A two-helix minibinder against a Chitinophaga DUF3077 protein

Our target is a DUF3077 domain-containing protein from Chitinophaga. The site is a mostly helical surface where hydrophobic side chains lie among charged and polar ones.

Here is the target: MKKNDIIMGDKISVHNSAIGAMGRGAVNYGPVSTSKEKYDYPIILEELQKLKNALYTAPQNDEQIIALSAVIHAEDAARNEDGPAMTTHLKKLGTWVFNLARDIGVNVVASIITQ

And here is the 63-residue starting binder: SEDGIPYAGLSEREKRRLRRRALRDLSRLVAALKRARGDRRARRRILRELMAAIEALLQAVAN

Structure prediction before any mutation:
């Protein structure tokens, strides 16, 4: 069963993204987690996707589109495990984005926004 | 829209280059939007370009 081994990554990726990212990290990444960065990128990526979708489904003004751009940049940085770039983009987000992040339950990202 | 972005037939290197360029375009457009605060017509045009770039990136990531 190896033709796409997987999945859309949604059902299993959501559950396995916590475990699967650790599994993938356990092969190539686990030892690298001795790095100085402490971000849980799989969880952050999942939360950034939720925040991105919330911003996309309710565009209202230029600030909402600017926020969406920042989240997209942060997502790309997180995918590359670039914590400094990721936090730089997230810190550009204003209070209303922080409140939205809390309201939809993306709490790791929300904590980064307020650092 | 045609394949104005021939993304589907590109090599992985070309896809990464296009994505990086699109991310830089987002940054430039955001800066241009901030500079155009007093010009509604310019802001509307920039916002349209921003939304188009965002939608292109969202489609590329979804694949």
């Amino acid at each position: 069963m190896k033709k796409n081994d997987i999945i859309m990554g949604d059902k299993i990726s959501v559950h396995n993204s916590a475990i699967g990212a650790m599994g993938r990290g356990a092969v190539n990444y686990g030892p690298v987690s001795t790095s100085k960065e402490k971000y849980d990128y799989p969880i952050i990526l999942e939360e950034l996707q939720k925040l991105k979708n919330a911003l996309y489904t309710a565009p209202q003004n230029d600030e909402q589109i600017i926020a969406l751009s920042a989240v997209i940049h942060a997502e790309d940085a997180a995918r590359n495990e670039d914590g400094p770039a990721m936090t730089t983009h997230l810190k550009k987000l204003g209070t209303w984005v922080f409140n939205l992040a809390r309201d939809i339950g993306v709490n790791v990202v929300a904590s980064i926004i307020t650092q | 829209s045609e394949d104005g972005i021939p993304y589907a037939g590109l090599s992985e290197r070309e896809k990464r280059r296009l994505r990086r360029r699109a991310l830089r375009d987002l940054s430039r457009l955001v800066a241009a939007l901030k500079r155009a605060r007093g010009d509604r017509r310019a802001r509307r045009r920039i916002l349209r370009e921003l939304m188009a770039a965002i939608e292109a990136l969202l489609q590329a990531v979804a694949n």

Every structure and outcome here is a computed prediction, untested in the laboratory.

The binder's first helix lies against target Ile66, Ile72 and His73, and its second against target Tyr56, Ile65 and Leu68. Both reach target Asp62. All swaps are in the binder, and each variant is built on and compared with the baseline, our best design so far.

We begin with Leu23 to Gln, Leu33 to Lys and Ile54 to Phe. On the first helix, Leu23 touches target Ile72, His73 and Asp76, and Leu33 meets Asp62 and Ile66. On the second, Ile54 covers target Leu68 and Ile72. Predicted binding is far weaker, with no reliable placement of the binder, and we cannot separate the swaps' effects.

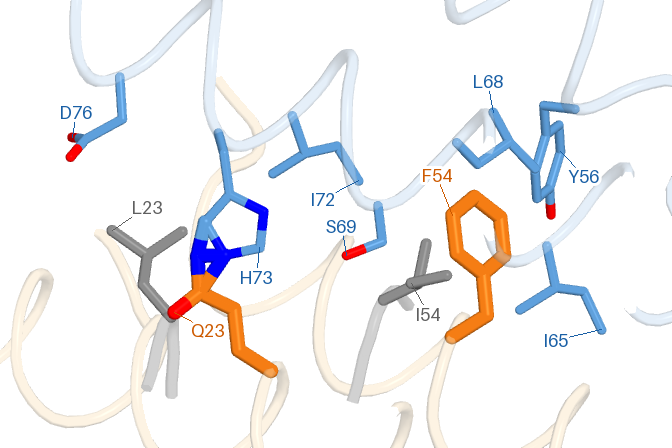
Ile54 to Phe and Leu23 to Gln near target Leu68, Ile72 and His73, with old side chains gray, new ones orange and target residues blue. In every panel, a dashed line is a polar contact in that particular model; the text counts only contacts that most of the models share.

Next, Leu23 to Val shortens the side chain against target His73, while Arg43 to Lys changes a second-helix residue salt-bridged to target Asp62. The modelled interface deteriorates sharply, leaving no dependable arrangement. Both swaps conserve chemical character, so reach or shape may matter.

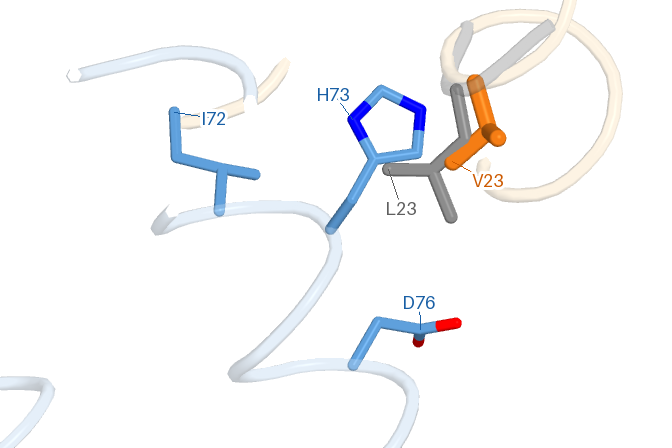
Leu23 to Val, overlaid on the baseline pose, beside target Ile72, His73 and Asp76.

Now take Leu33 to Phe, Arg43 to Val and Glu55 to Leu. The first two positions contact target Asp62, and Glu55 hydrogen-bonds to target Tyr56. Predicted binding is much weaker and the docking uncertain, plausibly because valine and leucine cannot replace the polar bonds.

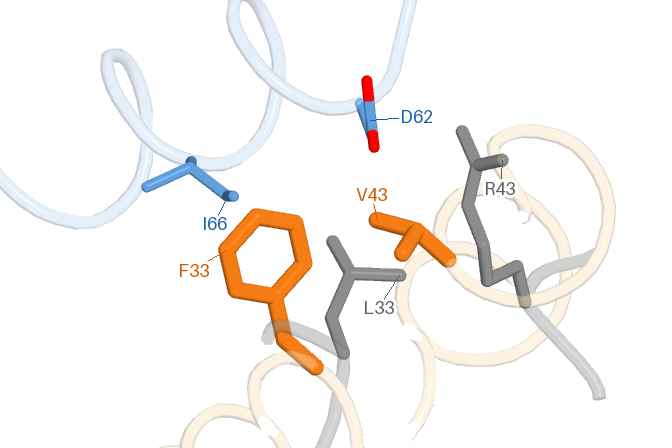
Leu33 to Phe and Arg43 to Val, overlaid on the baseline pose, near target Asp62 and Ile66.

Leu23 to Ser with Glu55 to Met changes the residues meeting target His73 and Tyr56, respectively. The modelled interface deteriorates badly, and no clear complex emerges. Lost leucine packing, a lost hydrogen bond, or both could be responsible.

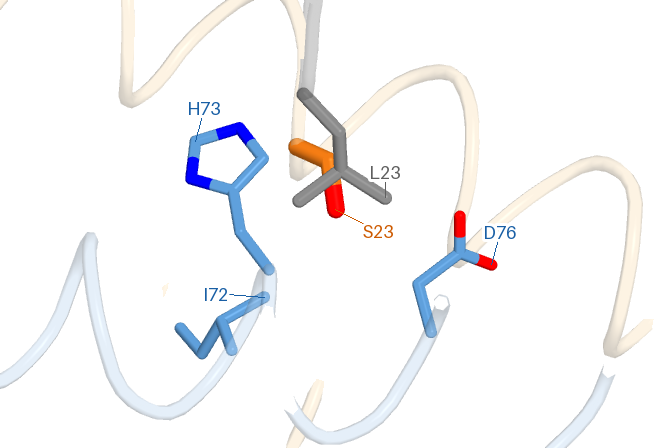
Leu23 to Ser beside target Ile72, His73 and Asp76.

On the second helix we have Ile54 to Ala and Leu57 to Tyr. Ile54 rests on target Leu68 and Ile72, while Leu57 only grazes Ile72. Predicted binding is far stronger, and both swaps enter the baseline. Tyr57 lies against target Ile72 and Glu75 and hydrogen-bonds to the latter. Ala54 makes little contact, and binder Leu47 leaves target Asp62. Tyrosine's ring and hydroxyl seem suited to this mixed patch, though its effect is not isolated.

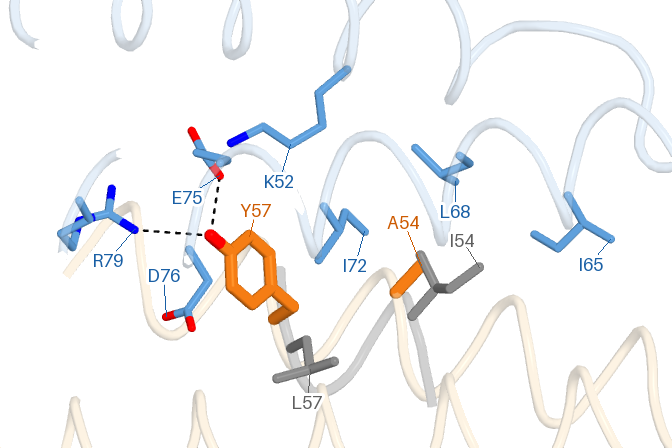
Leu57 to Tyr and Ile54 to Ala near target Leu68, Ile72 and Glu75.

Back on the first helix, consider Leu23 to Tyr and Leu26 to Lys. Both leucines touch target Ile72 and His73, and Leu26 now also meets target Ser69. The modelled interface deteriorates greatly, with no trustworthy pose. Crowding by the ring or partial burial of the charge could explain it.

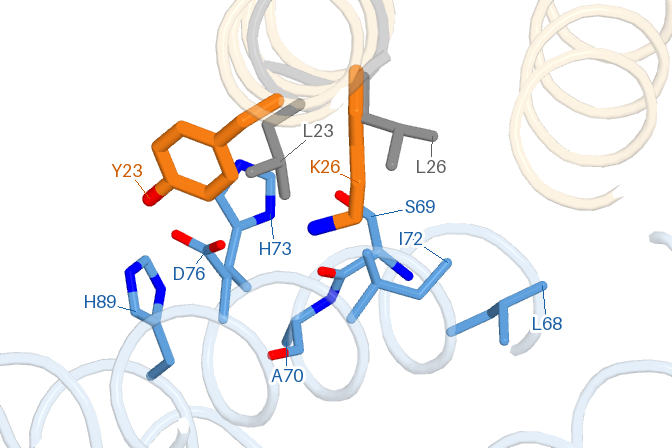
Leu23 to Tyr and Leu26 to Lys, overlaid on the baseline pose, near target Ser69, Ile72 and His73.

Those same leucines change in Leu23 to Phe and Leu26 to Phe, joined by Leu47 to Asn at a contact with target Ile65. Predicted binding is far weaker, and the binder's position is unresolved. The rings may fit poorly, or asparagine may give up useful hydrophobic contact.

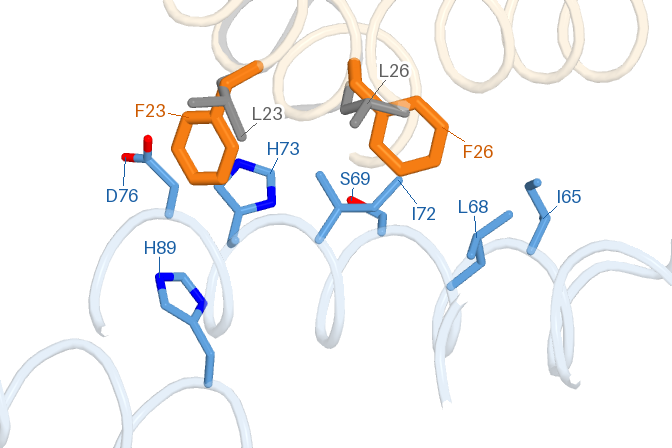
Leu23 to Phe and Leu26 to Phe, overlaid on the baseline pose, near target Ser69, Ile72 and His73.

The next variant pairs Ala54 to Gly with Leu58 to Phe. Ala54 brushes target Leu68 and Ile72, and Leu58 sits against target Lys52 and Tyr56. We see a large deterioration in the modelled interface. Phe58 finds no lasting contact, Gly54 hardly reaches the target, and Tyr57 loses its hydrogen bond. Glycine may loosen the helix, or the ring may displace it.

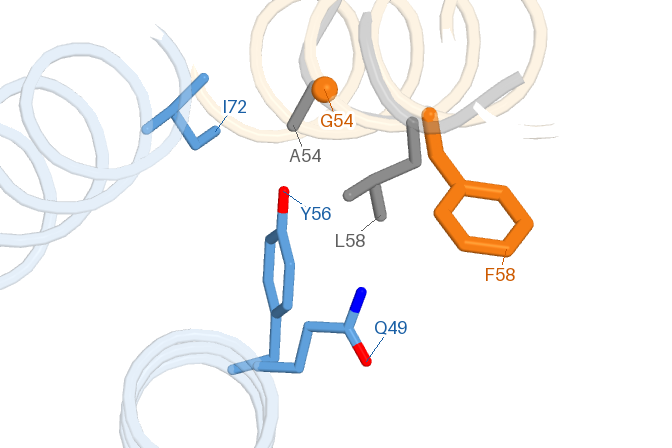
Leu58 to Phe and Ala54 to Gly near target Tyr56 and Ile72, with the old binder overlaid on the new pose.

What about Leu47 to Lys alone? This second-helix leucine touches target Ile65. The modelled interface improves greatly, and Lys47 is carried forward. It keeps that contact while adding packing and a salt bridge with target Asp62, and binder Met51 gains contact with target Leu68. Lysine probably suits this boundary because its carbon chain can cover the isoleucine while its tip meets the acid.

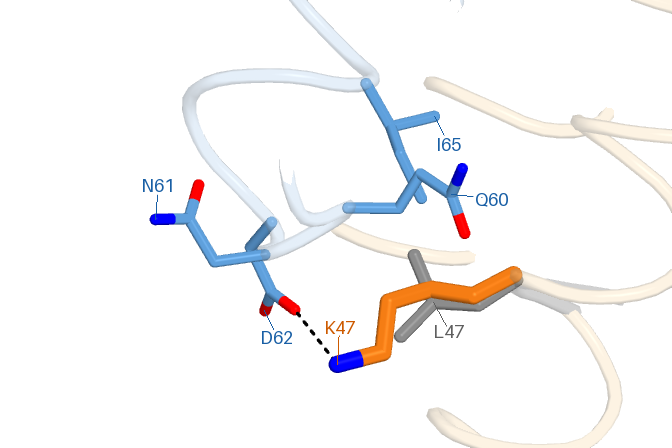
Leu47 to Lys beside target Asp62 and Ile65.

Now come Leu26 to Gln, Lys34 to Arg and Ala54 to Ile. Leu26 contacts target Ser69, Ile72 and His73, Lys34 rests on target Ile66, and Ala54 skims target Leu68 and Ile72. Predicted binding is about the same, so the baseline stays. Gln26 hydrogen-bonds to Ser69 and touches His73, Arg34 keeps Ile66, and Ile54 packs more fully, but Met51 loses Leu68. Gains and losses may cancel.

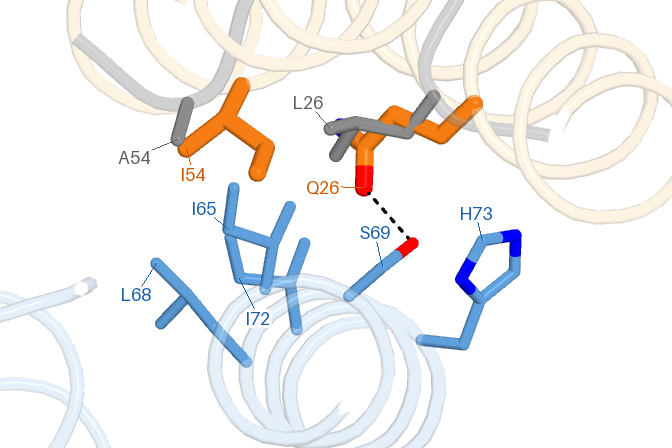
Leu26 to Gln and Ala54 to Ile near target Leu68, Ser69 and Ile72.

Ala54 to Phe enlarges that same lightly touching residue, alongside Glu55 to Arg at the hydrogen bond to target Tyr56. Here predicted binding is weaker. Phe54 reaches target Ile65, Leu68, Ser69 and Ile72, but Arg55 scarcely meets Tyr56, and binder Leu26 and Met51 lose Ser69 and Leu68, respectively. The ring may gain contact at its neighbors' expense.

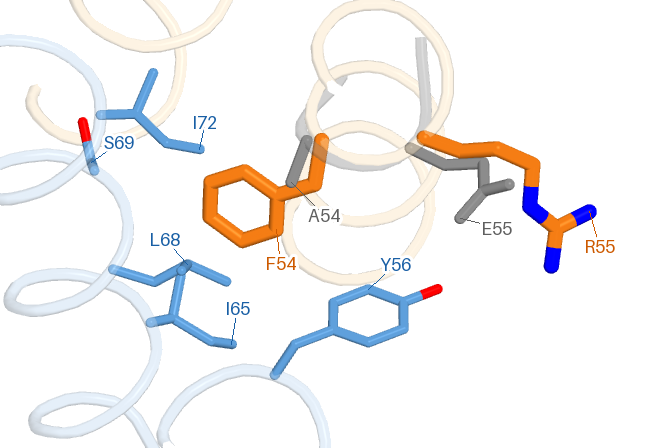
Ala54 to Phe and Glu55 to Arg near target Tyr56, Leu68 and Ile72.

Leu50 to Lys changes another second-helix leucine lying on target Ile65. The modelled interface deteriorates severely, with no convincing docking. Unlike position 47, this one may bury the charge without an acidic partner in reach.

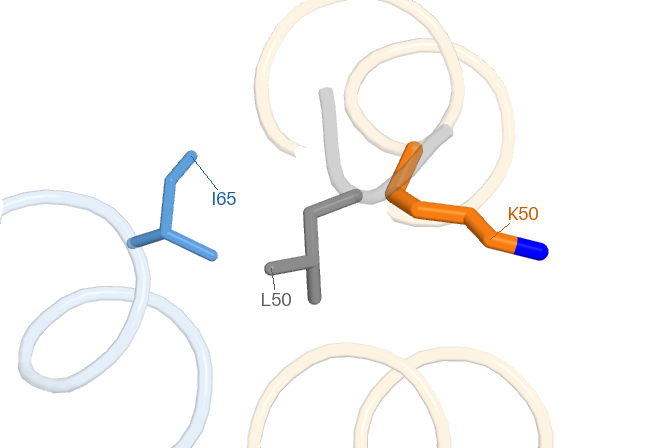
Leu50 to Lys beside target Ile65.

Ala54 to Glu also comes alone, where alanine lightly meets target Leu68 and Ile72. Predicted binding is far weaker, and the binder cannot be placed reliably. Those hydrophobic residues probably offer a carboxylate nothing in return for shedding water.

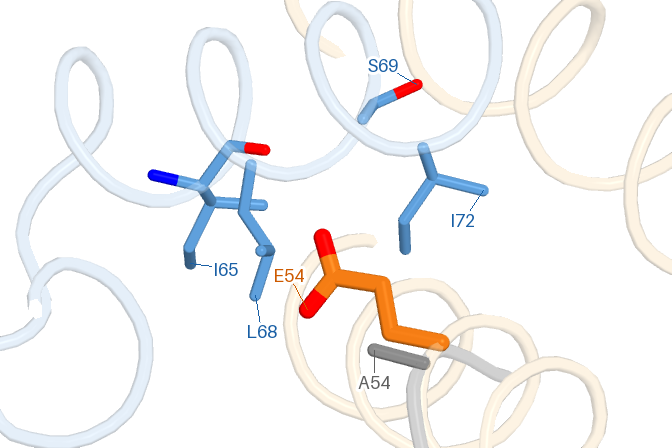
Ala54 to Glu near target Leu68 and Ile72.

Then we have Arg43 to Asn, at the salt bridge to target Asp62, with Ala54 to Leu, facing target Leu68 and Ile72. The modelled interface deteriorates steeply. Asn43 hydrogen-bonds to Asp62 and Leu54 packs against both hydrophobic partners, while Leu26 loses target Ser69 and Met51 loses target Leu68. The missing charge or leucine's shape could be the cost.

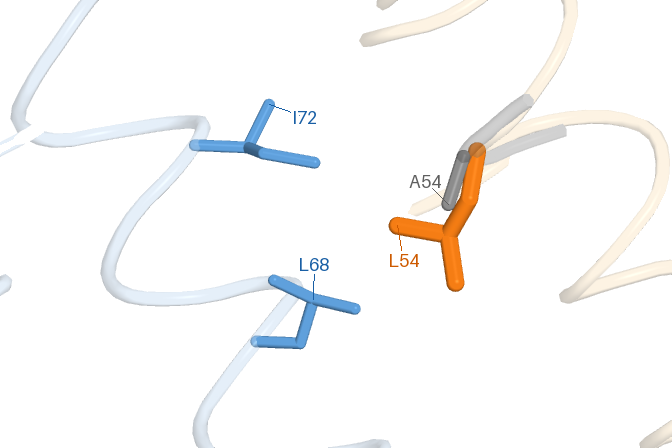
Ala54 to Leu beside target Leu68 and Ile72.

Consider Lys47 to Met with Glu55 to Arg. The lysine spans target Asp62 and Ile65, and the glutamate bonds to target Tyr56. Predicted binding is essentially unchanged, and neither swap is kept. Met47 touches target Gln60, Asn61 and Ile65, Arg55 only grazes Tyr56, and Leu26 loses target His73. New packing against the target's loop may offset the lost salt bridge.

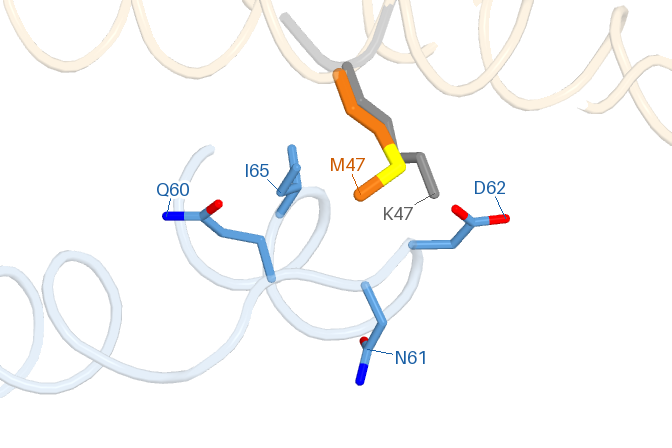
Lys47 to Met among target Gln60, Asn61, Asp62 and Ile65.

Glu2 to Tyr now accompanies Leu26 to Gln and Ala54 to Ile. Glu2 sits in a loop without stable target contact, Leu26 touches target Ser69, Ile72 and His73, and Ala54 skims target Leu68 and Ile72. Predicted binding is stronger, and all three join the baseline. Gln26 hydrogen-bonds to Ser69 and Ile54 covers Leu68 and Ile72, though Leu23 loses Ile72 and Met51 loses Leu68. Tyr2 finds no steady partner, so contacts do not explain why this variant outdoes its Arg34 counterpart.

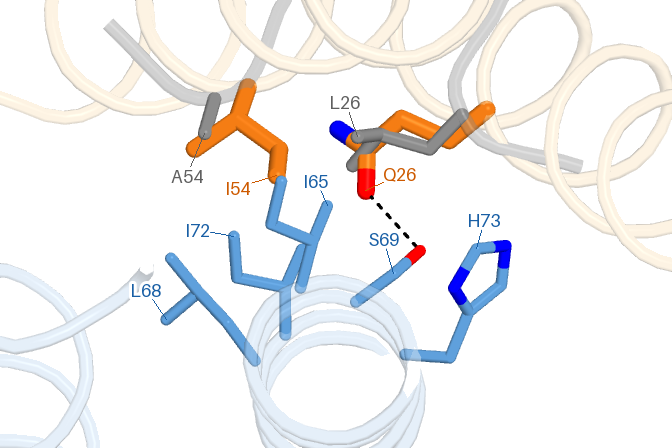
Leu26 to Gln and Ala54 to Ile facing target Leu68, Ser69 and Ile72.

Arg43 to Tyr and Tyr57 to Asn change the residues bonded to target Asp62 and Glu75, respectively. The modelled interface deteriorates greatly. Tyr43 touches and hydrogen-bonds to Asp62, while Asn57 keeps only target Ile72. Leu23 regains Ile72, but binder Arg19 loses a salt bridge to target Asp76. Poorer pairing with the target's acids is a likely cause.

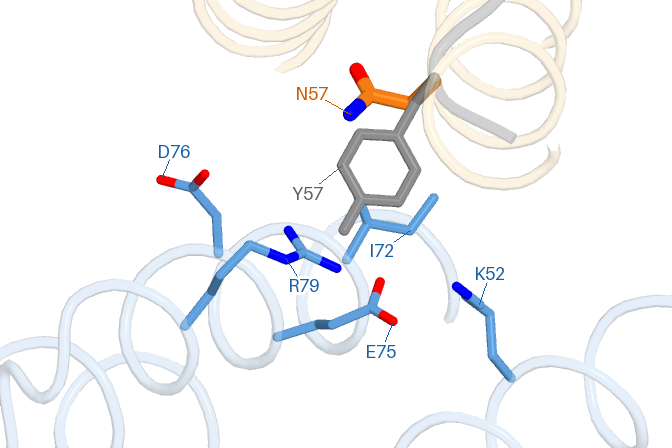
Tyr57 to Asn near target Ile72, Glu75 and Asp76.

The best design overall therefore carries Glu2 to Tyr, Leu26 to Gln, Leu47 to Lys and Leu57 to Tyr, with isoleucine back at 54. Its interface is confidently modelled, and predicted binding is far stronger than at the start.

Here is its sequence: SYDGIPYAGLSEREKRRLRRRALRDQSRLVAALKRARGDRRARRRIKRELMAAIEAYLQAVAN

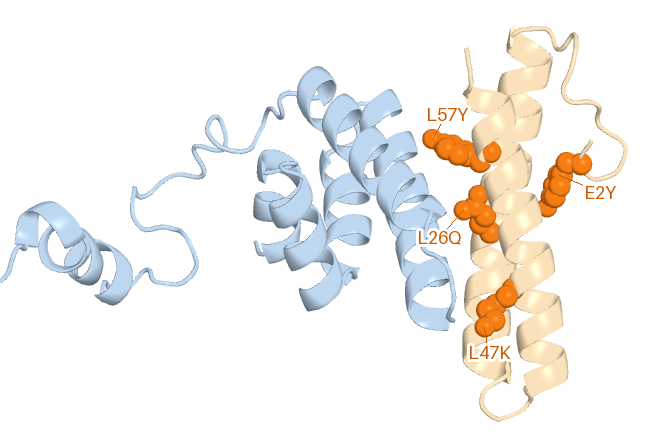
The final complex, with the target pale blue, the binder pale orange and side chains that differ from the start as orange spheres.

So what does this target want? The predictions favor a hydrophobic center, with binder Leu50 and Met51 on target Ile65, Val30 and Leu33 on target Ile66, and Leu58 on target Tyr56. Position 54 accommodates alanine or isoleucine. They also favor keeping Leu23 against target His73, although its replacements always come with other swaps.

Around that center, they favor side chains that can bond to polar partners: Arg43 and Lys47 at target Asp62, Tyr57 at target Glu75, and Arg19 at target Asp76. Gln26 can pair with target Ser69, while methionine at 47 and arginine at 55 appear tolerable together.

The clearest things to avoid are lysine at 50 and glutamate at 54, each a charge facing hydrophobic surface. With less certainty, the predictions also discourage replacing Arg43 or putting aromatic rings at binder positions 23, 26, 33, 54 and 58.